User: The target is a bacterial antibiotic biosynthesis monooxygenase.

Target sequence: MERPVILERAIFAIKPGQAKDFEAAFAKAGPLIRAAKGCVQADMRPGIENPDSYILLVLWESVDDHMKGFRESPAFTEWRALLGPHFASPPAMEHYAEPL

Starting antibody Fv, with heavy (HC) and light (LC) chains each numbered sequentially: VH: EVQLVQSGAEVKKPGESLKISCKGSGYNFAYSFIGWVRQMPGKGLEWMGVIYPADSDTRYSPSFQGQVTISADKSISTAYLQWSSLKASDTAMYYCARDLFDFFFGYIDPDPVVWGKGTTVTVSS VL: QSVLTQPPSASGTPGQRVTISCSGSSSNIGARSVYWYQQLPGTAPKLFIYRNSNRPSGVPDRFSGSKSGTSASLAISGLRSEDEADYYCAAVDSSLFTLVFGTGTKVTVL

Structure prediction before any mutation:
Amino acid sequence: MERPVILERAIFAIKPGQAKDFEAAFAKAGPLIRAAKGCVQADMRPGIENPDSYILLVLWESVDDHMKGFRESPAFTEWRALLGPHFASPPAMEHYAEPL
Amino acid sequence: EVQLVQSGAEVKKPGESLKISCKGSGYNFAYSFIGWVRQMPGKGLEWMGVIYPADSDTRYSPSFQGQVTISADKSISTAYLQWSSLKASDTAMYYCARDLFDFFFGYIDPDPVVWGKGTTVTVSS
Amino acid sequence: QSVLTQPPSASGTPGQRVTISCSGSSSNIGARSVYWYQQLPGTAPKLFIYRNSNRPSGVPDRFSGSKSGTSASLAISGLRSEDEADYYCAAVDSSLFTLVFGTGTKVTVL
Repeated sequence: MERPVILERAIFAIKPGQAKDFEAAFAKAGPLIRAAKGCVQADMRPGIENPDSYILLVLWESVDDHMKGFRESPAFTEWRALLGPHFASPPAMEHYAEPL
Repeated sequence: EVQLVQSGAEVKKPGESLKISCKGSGYNFAYSFIGWVRQMPGKGLEWMGVIYPADSDTRYSPSFQGQVTISADKSISTAYLQWSSLKASDTAMYYCARDLFDFFFGYIDPDPVVWGKGTTVTVSS
Repeated sequence: QSVLTQPPSASGTPGQRVTISCSGSSSNIGARSVYWYQQLPGTAPKLFIYRNSNRPSGVPDRFSGSKSGTSASLAISGLRSEDEADYYCAAVDSSLFTLVFGTGTKVTVL
């Protein structure tokens, strides 16, 4: 039986004028997280009401696959280096349990 | 077991340099954040800054920017806090902590947060 | 030099409920989760509450946290002598891009 997946939700506030550069950086960074062990799906979406705000939604097989697997890997180091320069503030990140 | 072992107590004079250390074991040191916290005698906790050892990305509290240097040597799993010229006001307890502040995620993970026992620094004439 | 404001002290007798306030701003508590640390005399701080109201494994359920607006509160119900310690709130400050601690509260058990 398949185990229920959990959701990572991360909100990124991007420096004014850098949204397109951030999107280009995610084109390079996206494959890193999508290839991570336990990553089922990862999608980055720009905000409609605030185009400098972005939401990342990632389905993980477990919180540990995200926080110990991916976060503690060379892929995360590259992920941080690509995306971090564009942040206006620290991302807001939380995990959510399987769907009801 | 995850442990942070800090260097021993220091007694120094104003104007002297100092480098104190925090050695991590039981985890992949390069890929976890190491933060530094000051506690002056009888005072509260002050966040000083943080380093990500894998690429030495470092962030300082505004109060400590230019006052100290945070560094790491991942080949020996050790983070450092360094002064070029100590002041009497640097007299304090200094803690290192693993993953106290993940400045990329803005998240404090309760399971991997580990504190060293602290290093007492006394600066007096 | 942002700091979260706490009362310097709080006290109670064994069995009483003690609450500790933590006052911040829209850039820290108003925007981010609140954490609480216990510091026993001569020891490093220990995480007691994370993400406003959650307890790590091993922390008694008589410790509870809450947040409203730009303020947070730690409650200790059924106060015990071993609860005598300093307590610090903490939060990320989104505008400073830093972690900030509260001023600390000494809890005394009478």

Reply: All structures and binding changes here come from computer predictions, not measurements.

User: After F to T at LC position 97, is the binder predicted to attach better?

Reply: No, far less well. LC F97, in CDR-L3, lies against the target loop formed by F87, A88, S89 and P90. Threonine reaches only P90, so it is probably too small to cover this surface. The starting design remains the baseline.

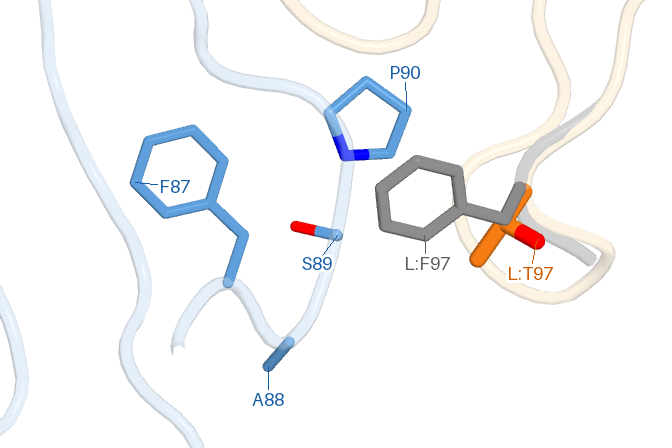
F to T at LC position 97 beside target F87, A88, S89 and P90, with the old side chain gray, the new one orange and the target's residues blue. In every panel, a dashed line is a polar contact in that particular model; the text goes by what most predictions agree on, which may be fewer bonds.

User: With Y to F at HC position 31, would the modelled hold be firmer?

Reply: No, about as firm as before. In CDR-H1, either ring rests on target E72, S73 and P74, which suggests that the tyrosine hydroxyl adds little. The baseline keeps HC Y31.

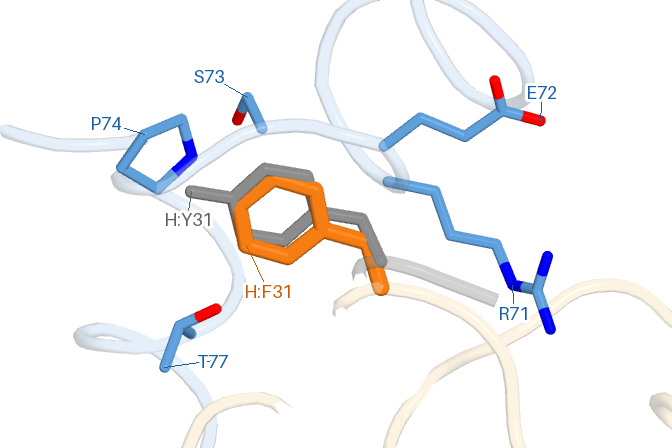
Y to F at HC position 31, with target E72, S73 and P74.

User: What is the predicted binding consequence of F to Y at HC position 104?

Reply: Essentially none. HC F104, in CDR-H3, sits against target F76, W79, R80 and F87. Tyrosine keeps R80 and F87 but trades F76 and W79 for G84, apparently an even exchange. The substitution is not kept.

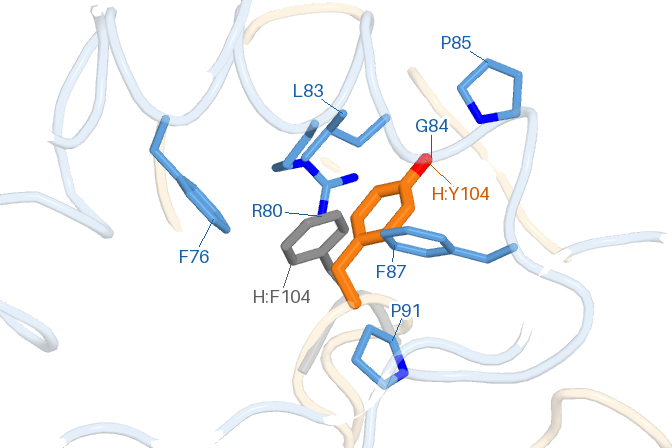
F to Y at HC position 104, with target F76, R80, G84 and F87.

User: Is computed binding worse or better with R to M at LC position 32?

Reply: Neither; it is about the same. LC R32, in CDR-L1, hydrogen-bonds to the backbone of target P90 and P91 and leans on P90. Methionine keeps only the packing. Elsewhere, HC A54 meets target T77, while HC D99 loses its salt bridge to target R71 and HC F104 leaves target F76 and W79. The contacts do not explain why these losses cost so little. The baseline stands.

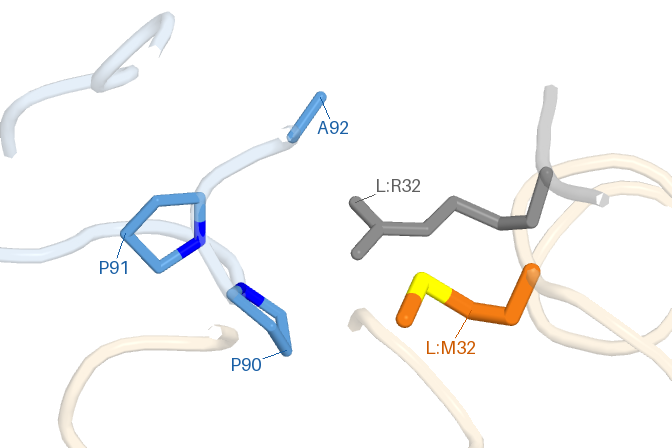
R to M at LC position 32, with target P90, P91 and A92.

User: Does F to S at HC position 104 make the binder attach better in the prediction?

Reply: Yes, it attaches better. Serine gives up the ring's contacts with target F76, W79 and F87, but stays against target R80 and now hydrogen-bonds to it. HC F101 also settles on target P90, and LC R51 bonds to the backbone of target M93. A small polar residue may both suit the arginine and let neighbouring loops sit closer. This variant becomes the baseline.

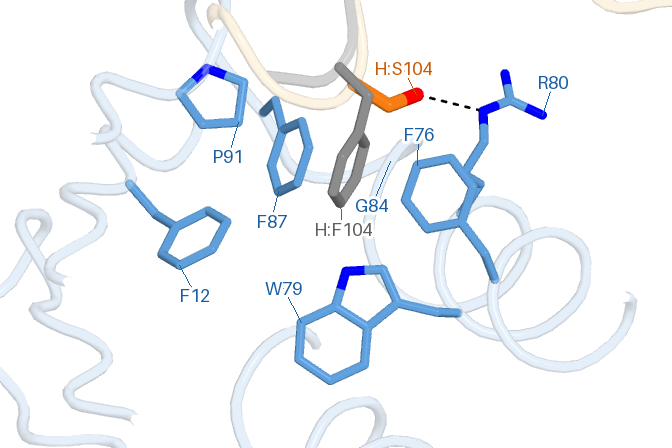
F to S at HC position 104, with target F76, W79, R80 and F87.

User: Would S to K at that same position give a firmer predicted hold?

Reply: No, a far weaker one. The variant has no reliable docked arrangement, so its contacts cannot be read. Lysine plausibly puts a positive charge beside target R80, where serine makes a hydrogen bond. HC S104 stays.

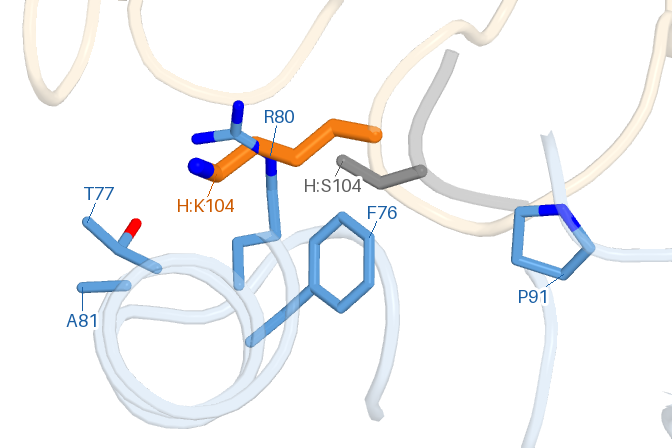
S to K at HC position 104, laid onto the earlier design's pose near target F76, T77 and R80.

User: What is the expected effect of combining Y to I at HC position 31, F to S at HC position 105 and Y to R at HC position 107?

Reply: A decline. HC I31 keeps target E72 and gains a backbone hydrogen bond with R71, but leaves S73 and P74. In CDR-H3, HC F105 nestles among target H66, M67, R71, F76 and M93, whereas serine retains only M93, adding a backbone bond to it. HC R107 also keeps only target M93, losing the tyrosine's contacts with M67 and H95.

HC G106 gains a backbone bond to target P91, and LC R51 loses its own to target M93. Lost aromatic packing is a likely cost, though no single substitution can be blamed. None is kept.

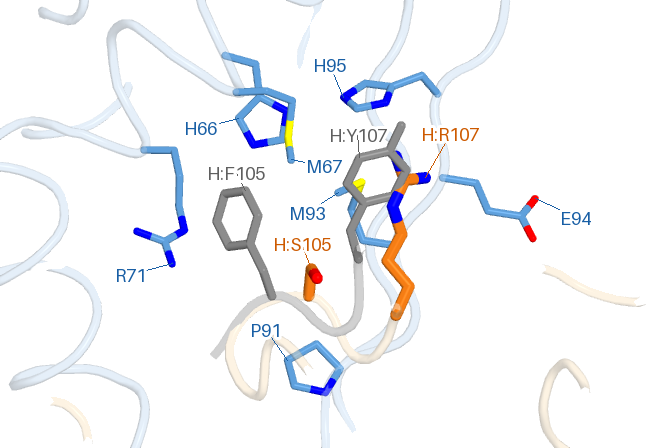
F to S at HC position 105 and Y to R at HC position 107, with target H66, M67, R71, M93 and H95.

User: Is predicted binding worse or better with F to M at LC position 97?

Reply: Worse. Methionine covers target S89 and P90 but misses F87 and A88, and a new salt bridge from LC R51 to target E94 does not make up the difference. Like threonine, it seems unable to replace the ring's broad face. LC F97 stays.

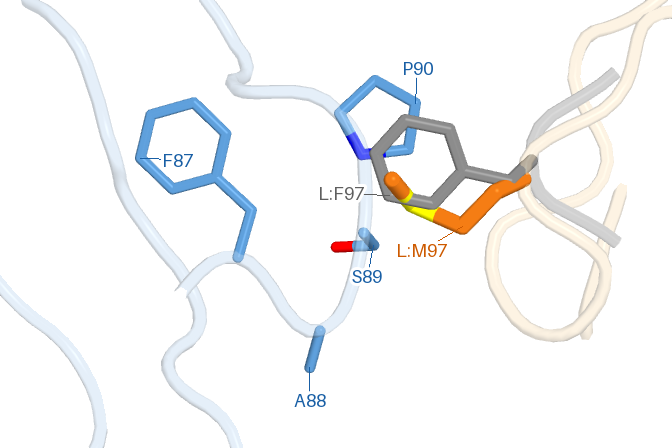
F to M at LC position 97, with target F87, A88, S89 and P90.

User: Is attachment predicted to improve with R to Y at HC position 98, F to L at HC position 105 and R to E at LC position 32 together?

Reply: No, the binder attaches less well. HC Y98 only grazes target E72, where arginine forms a salt bridge. HC L105 retains just target F76 from the phenylalanine's pocket. LC E32 brushes target P90 and cannot donate arginine's hydrogen bonds to the backbone. HC D57 gains packing on target R80, while HC F101 leaves target P90. Any of the losses could contribute, and the baseline is unchanged.

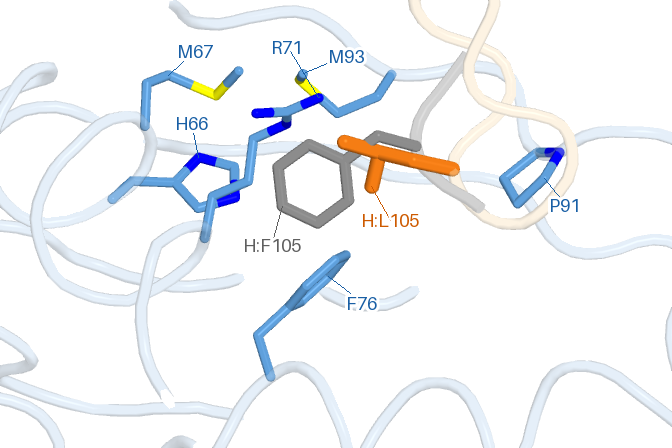
F to L at HC position 105, with target H66, M67, R71, F76 and M93.

User: With D to N at HC position 57, would the binder be expected to hold more firmly?

Reply: No, far less firmly. HC D57, in CDR-H2, forms a salt bridge with R80 on a target helix. Asparagine hardly reaches that arginine, although HC F103 now rests against it. Since the side chains are similar in shape, the negative charge is probably what matters. HC D57 stays.

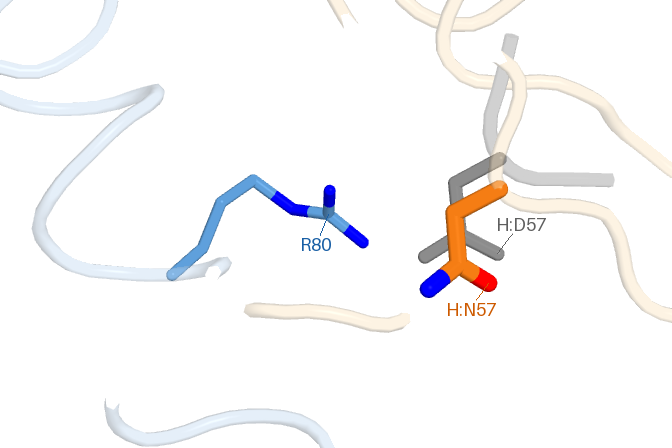
D to N at HC position 57, with target R80.

User: What does R to H at HC position 98 do to computed binding?

Reply: It causes a large decline. Histidine, shorter and mostly uncharged, loses the salt bridge to target E72 and makes no lasting contact with the target. HC F101 also leaves target P90, so the arginine, at the base of CDR-H3, may help position the loop as well. The baseline keeps HC R98.

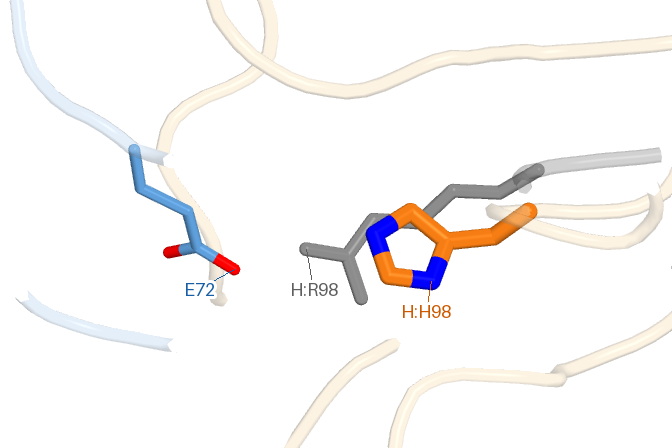
R to H at HC position 98, with target E72.

User: Is modelled binding worse or better with S to R at HC position 104, G to L at HC position 106 and F to Y at LC position 97?

Reply: Far worse, and the binder docks differently. HC R104 leaves target R80, packs against G84 and bonds to its backbone, and comes near the like charge of target K15. HC L106 rests on target P90, where glycine only skims P91. LC Y97 has no stable hold on the loop that phenylalanine covers. Charge repulsion would fit the lysine result at HC position 104, but the shifted pose and combined changes leave the cause open. The variant is dropped.

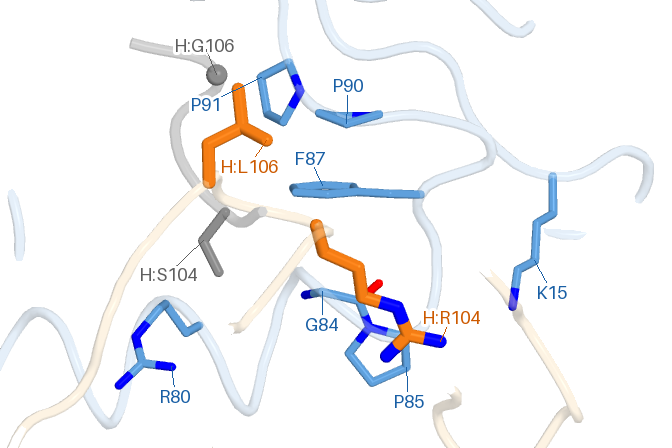
S to R at HC position 104 and G to L at HC position 106, with target K15, R80, G84, P90 and P91.

User: After D to N at HC position 102, is attachment predicted to be better?

Reply: No, far poorer. HC D102, in CDR-H3, makes a salt bridge with target R71, and with asparagine there is no trustworthy pose to inspect. As at HC position 57, a neutral amide appears to be a poor stand-in for an acid facing arginine. HC D102 stays.

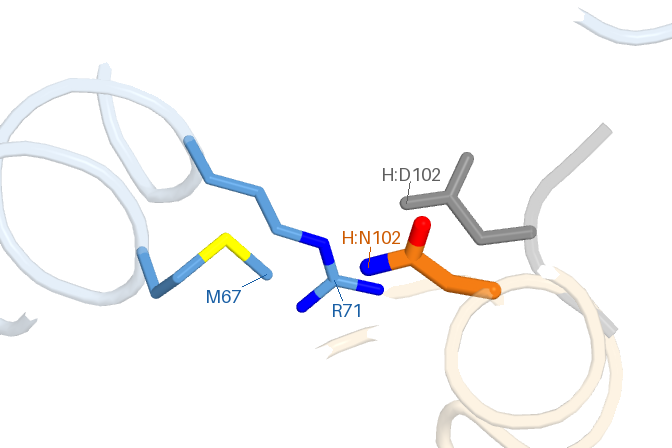
D to N at HC position 102, laid onto the earlier design's pose near target M67 and R71.

User: Would R to S at LC position 32 make the computed hold firmer?

Reply: No, less firm. Serine loses both the packing on target P90 and the hydrogen bonds to the P90 and P91 backbone, and LC R51 lets go of target M93. Methionine is tolerated in the starting design without those bonds, so a side chain long enough to rest on the loop may matter more than the bonds themselves. LC R32 stays.

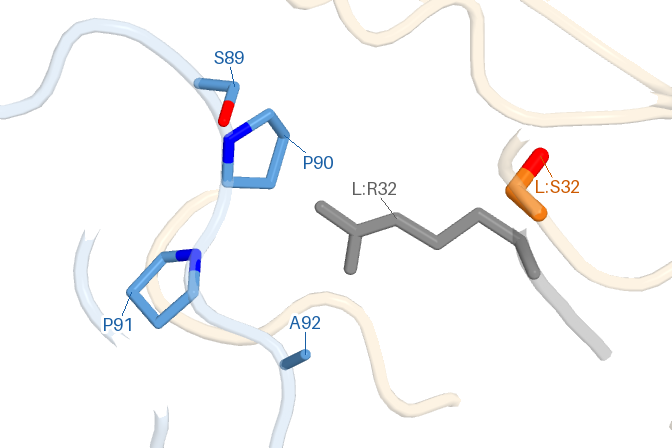
R to S at LC position 32, with target P90 and P91.

User: What is the predicted consequence of Y to I at HC position 107, A to S at LC position 31 and S to T at LC position 94 together?

Reply: An improvement. In CDR-L3, LC S94 only brushes target A88, S89 and P90, while threonine, with its extra methyl group, packs against S89. HC I107 gives up the tyrosine's contacts with target M67, M93 and H95, and neither residue at LC position 31 steadily touches the target. LC R32 also stops packing on target P90. The contacts do not readily explain the gain, and no substitution can take the credit alone. All three enter the baseline.

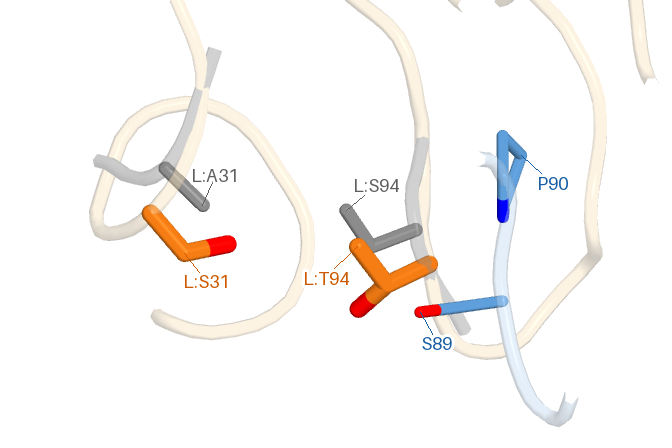
S to T at LC position 94 and A to S at LC position 31, with target S89 and P90.

User: Is expected binding worse or better with F to Y at HC position 105?

Reply: Better. Tyrosine preserves the ring's packing against target H66, M67, R71, F76 and M93, and adds a hydrogen bond to H66. Its hydroxyl likely finds a polar partner at no cost to the fit. This variant is the new baseline.

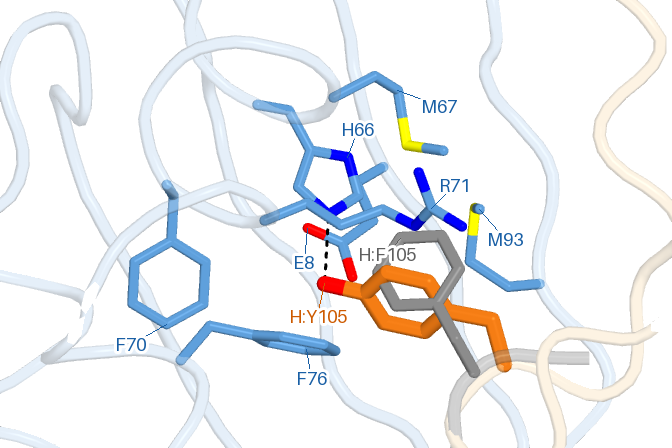
F to Y at HC position 105, with target H66, M67, R71, F76 and M93.

User: Does the predicted attachment improve with Y to F at HC position 31, S to W at HC position 104 and T to S at LC position 94?

Reply: No, it is far weaker. HC F31 keeps the contacts with target E72, S73 and P74. HC S104 at this stage packs on target F76 and R80; tryptophan extends that to W79, L83, F87 and P91 but loses the hydrogen bond to R80. LC S94 only skims target S89 and P90. LC R32 regains packing on target P90, while HC D99 comes close to the like-charged target E72.

The substitution at HC position 31 is neutral by itself in the starting design, so the other two are likelier causes, though neither is isolated. More contact need not mean better predicted binding. The baseline stands.

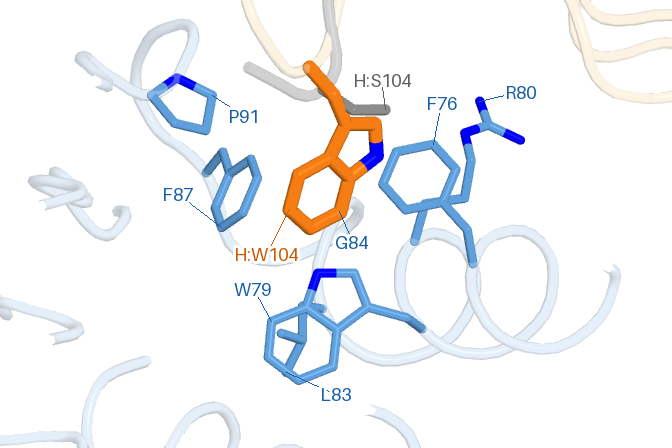
S to W at HC position 104, with target F76, W79, R80, L83, F87 and P91.

User: Would Y to K at HC position 31, D to W at HC position 99 and S to Y at HC position 104 give a firmer modelled hold?

Reply: No, a far weaker one, with no dependable pose. The variant removes the ring resting on target E72, S73 and P74, the acid paired with target R71, and the serine bonded to target R80. Their separate effects cannot be told apart, and none is carried forward.

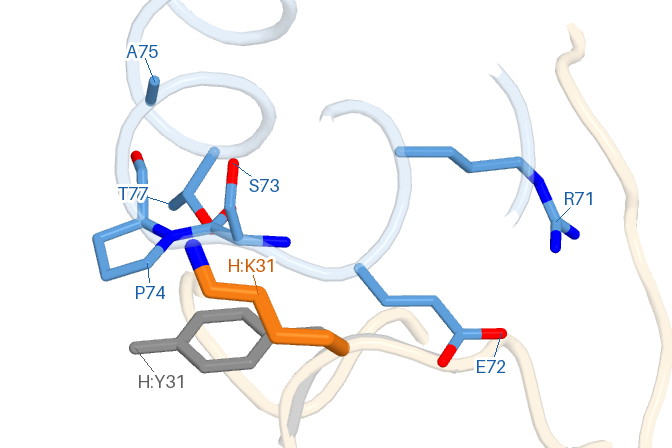
Y to K at HC position 31, laid onto the earlier design's pose near target R71, E72, S73 and P74.

User: Which design is best overall?

Reply: The baseline carrying HC S104, Y105 and I107 with LC S31 and T94. It is predicted to bind far better than the start, and its interface is modelled with confidence.

Final sequence: VH: EVQLVQSGAEVKKPGESLKISCKGSGYNFAYSFIGWVRQMPGKGLEWMGVIYPADSDTRYSPSFQGQVTISADKSISTAYLQWSSLKASDTAMYYCARDLFDFSYGIIDPDPVVWGKGTTVTVSS VL: QSVLTQPPSASGTPGQRVTISCSGSSSNIGSRSVYWYQQLPGTAPKLFIYRNSNRPSGVPDRFSGSKSGTSASLAISGLRSEDEADYYCAAVDTSLFTLVFGTGTKVTVL

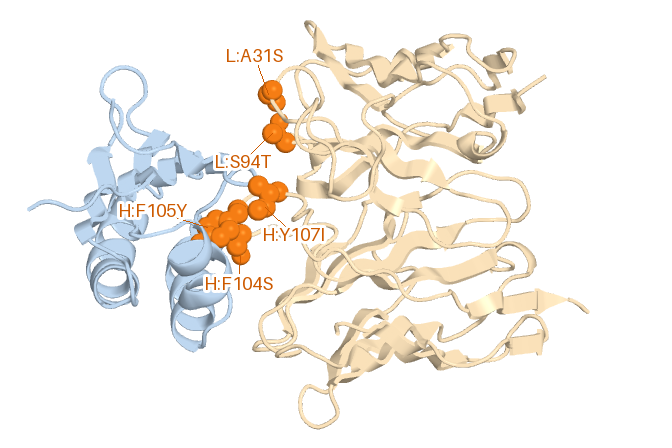
The whole final complex, with the target pale blue, the binder pale orange and the side chains that differ from the start as orange spheres.

User: What does this target want from a binder?

Reply: The predictions favor acids facing its helical arginines: HC D55 and D57 at target R80, and HC D99 and D102 at target R71. Around target R80 they also favor a small hydrogen-bonding residue, HC S104, alongside HC F33 and Y52, the latter bonding to target T77.

Aromatic rings suit the other main sites. HC Y105 fills the pocket between target H66, M67, R71, F76 and M93, LC F97 covers the target loop from F87 to P90, and either tyrosine or phenylalanine at HC position 31 rests on target E72 to P74. A long side chain at LC position 32 is favored beside target P90 and P91. HC R98 is also preferred, although its salt bridge to target E72 is not among the final design's contacts.

The predictions argue against neutralizing HC D57 or D102, placing a positive charge at HC position 104, or shrinking LC F97 or R32. Less certainly, because the evidence comes from combined substitutions, they disfavor losing the ring at HC position 105 or putting tryptophan at HC position 104.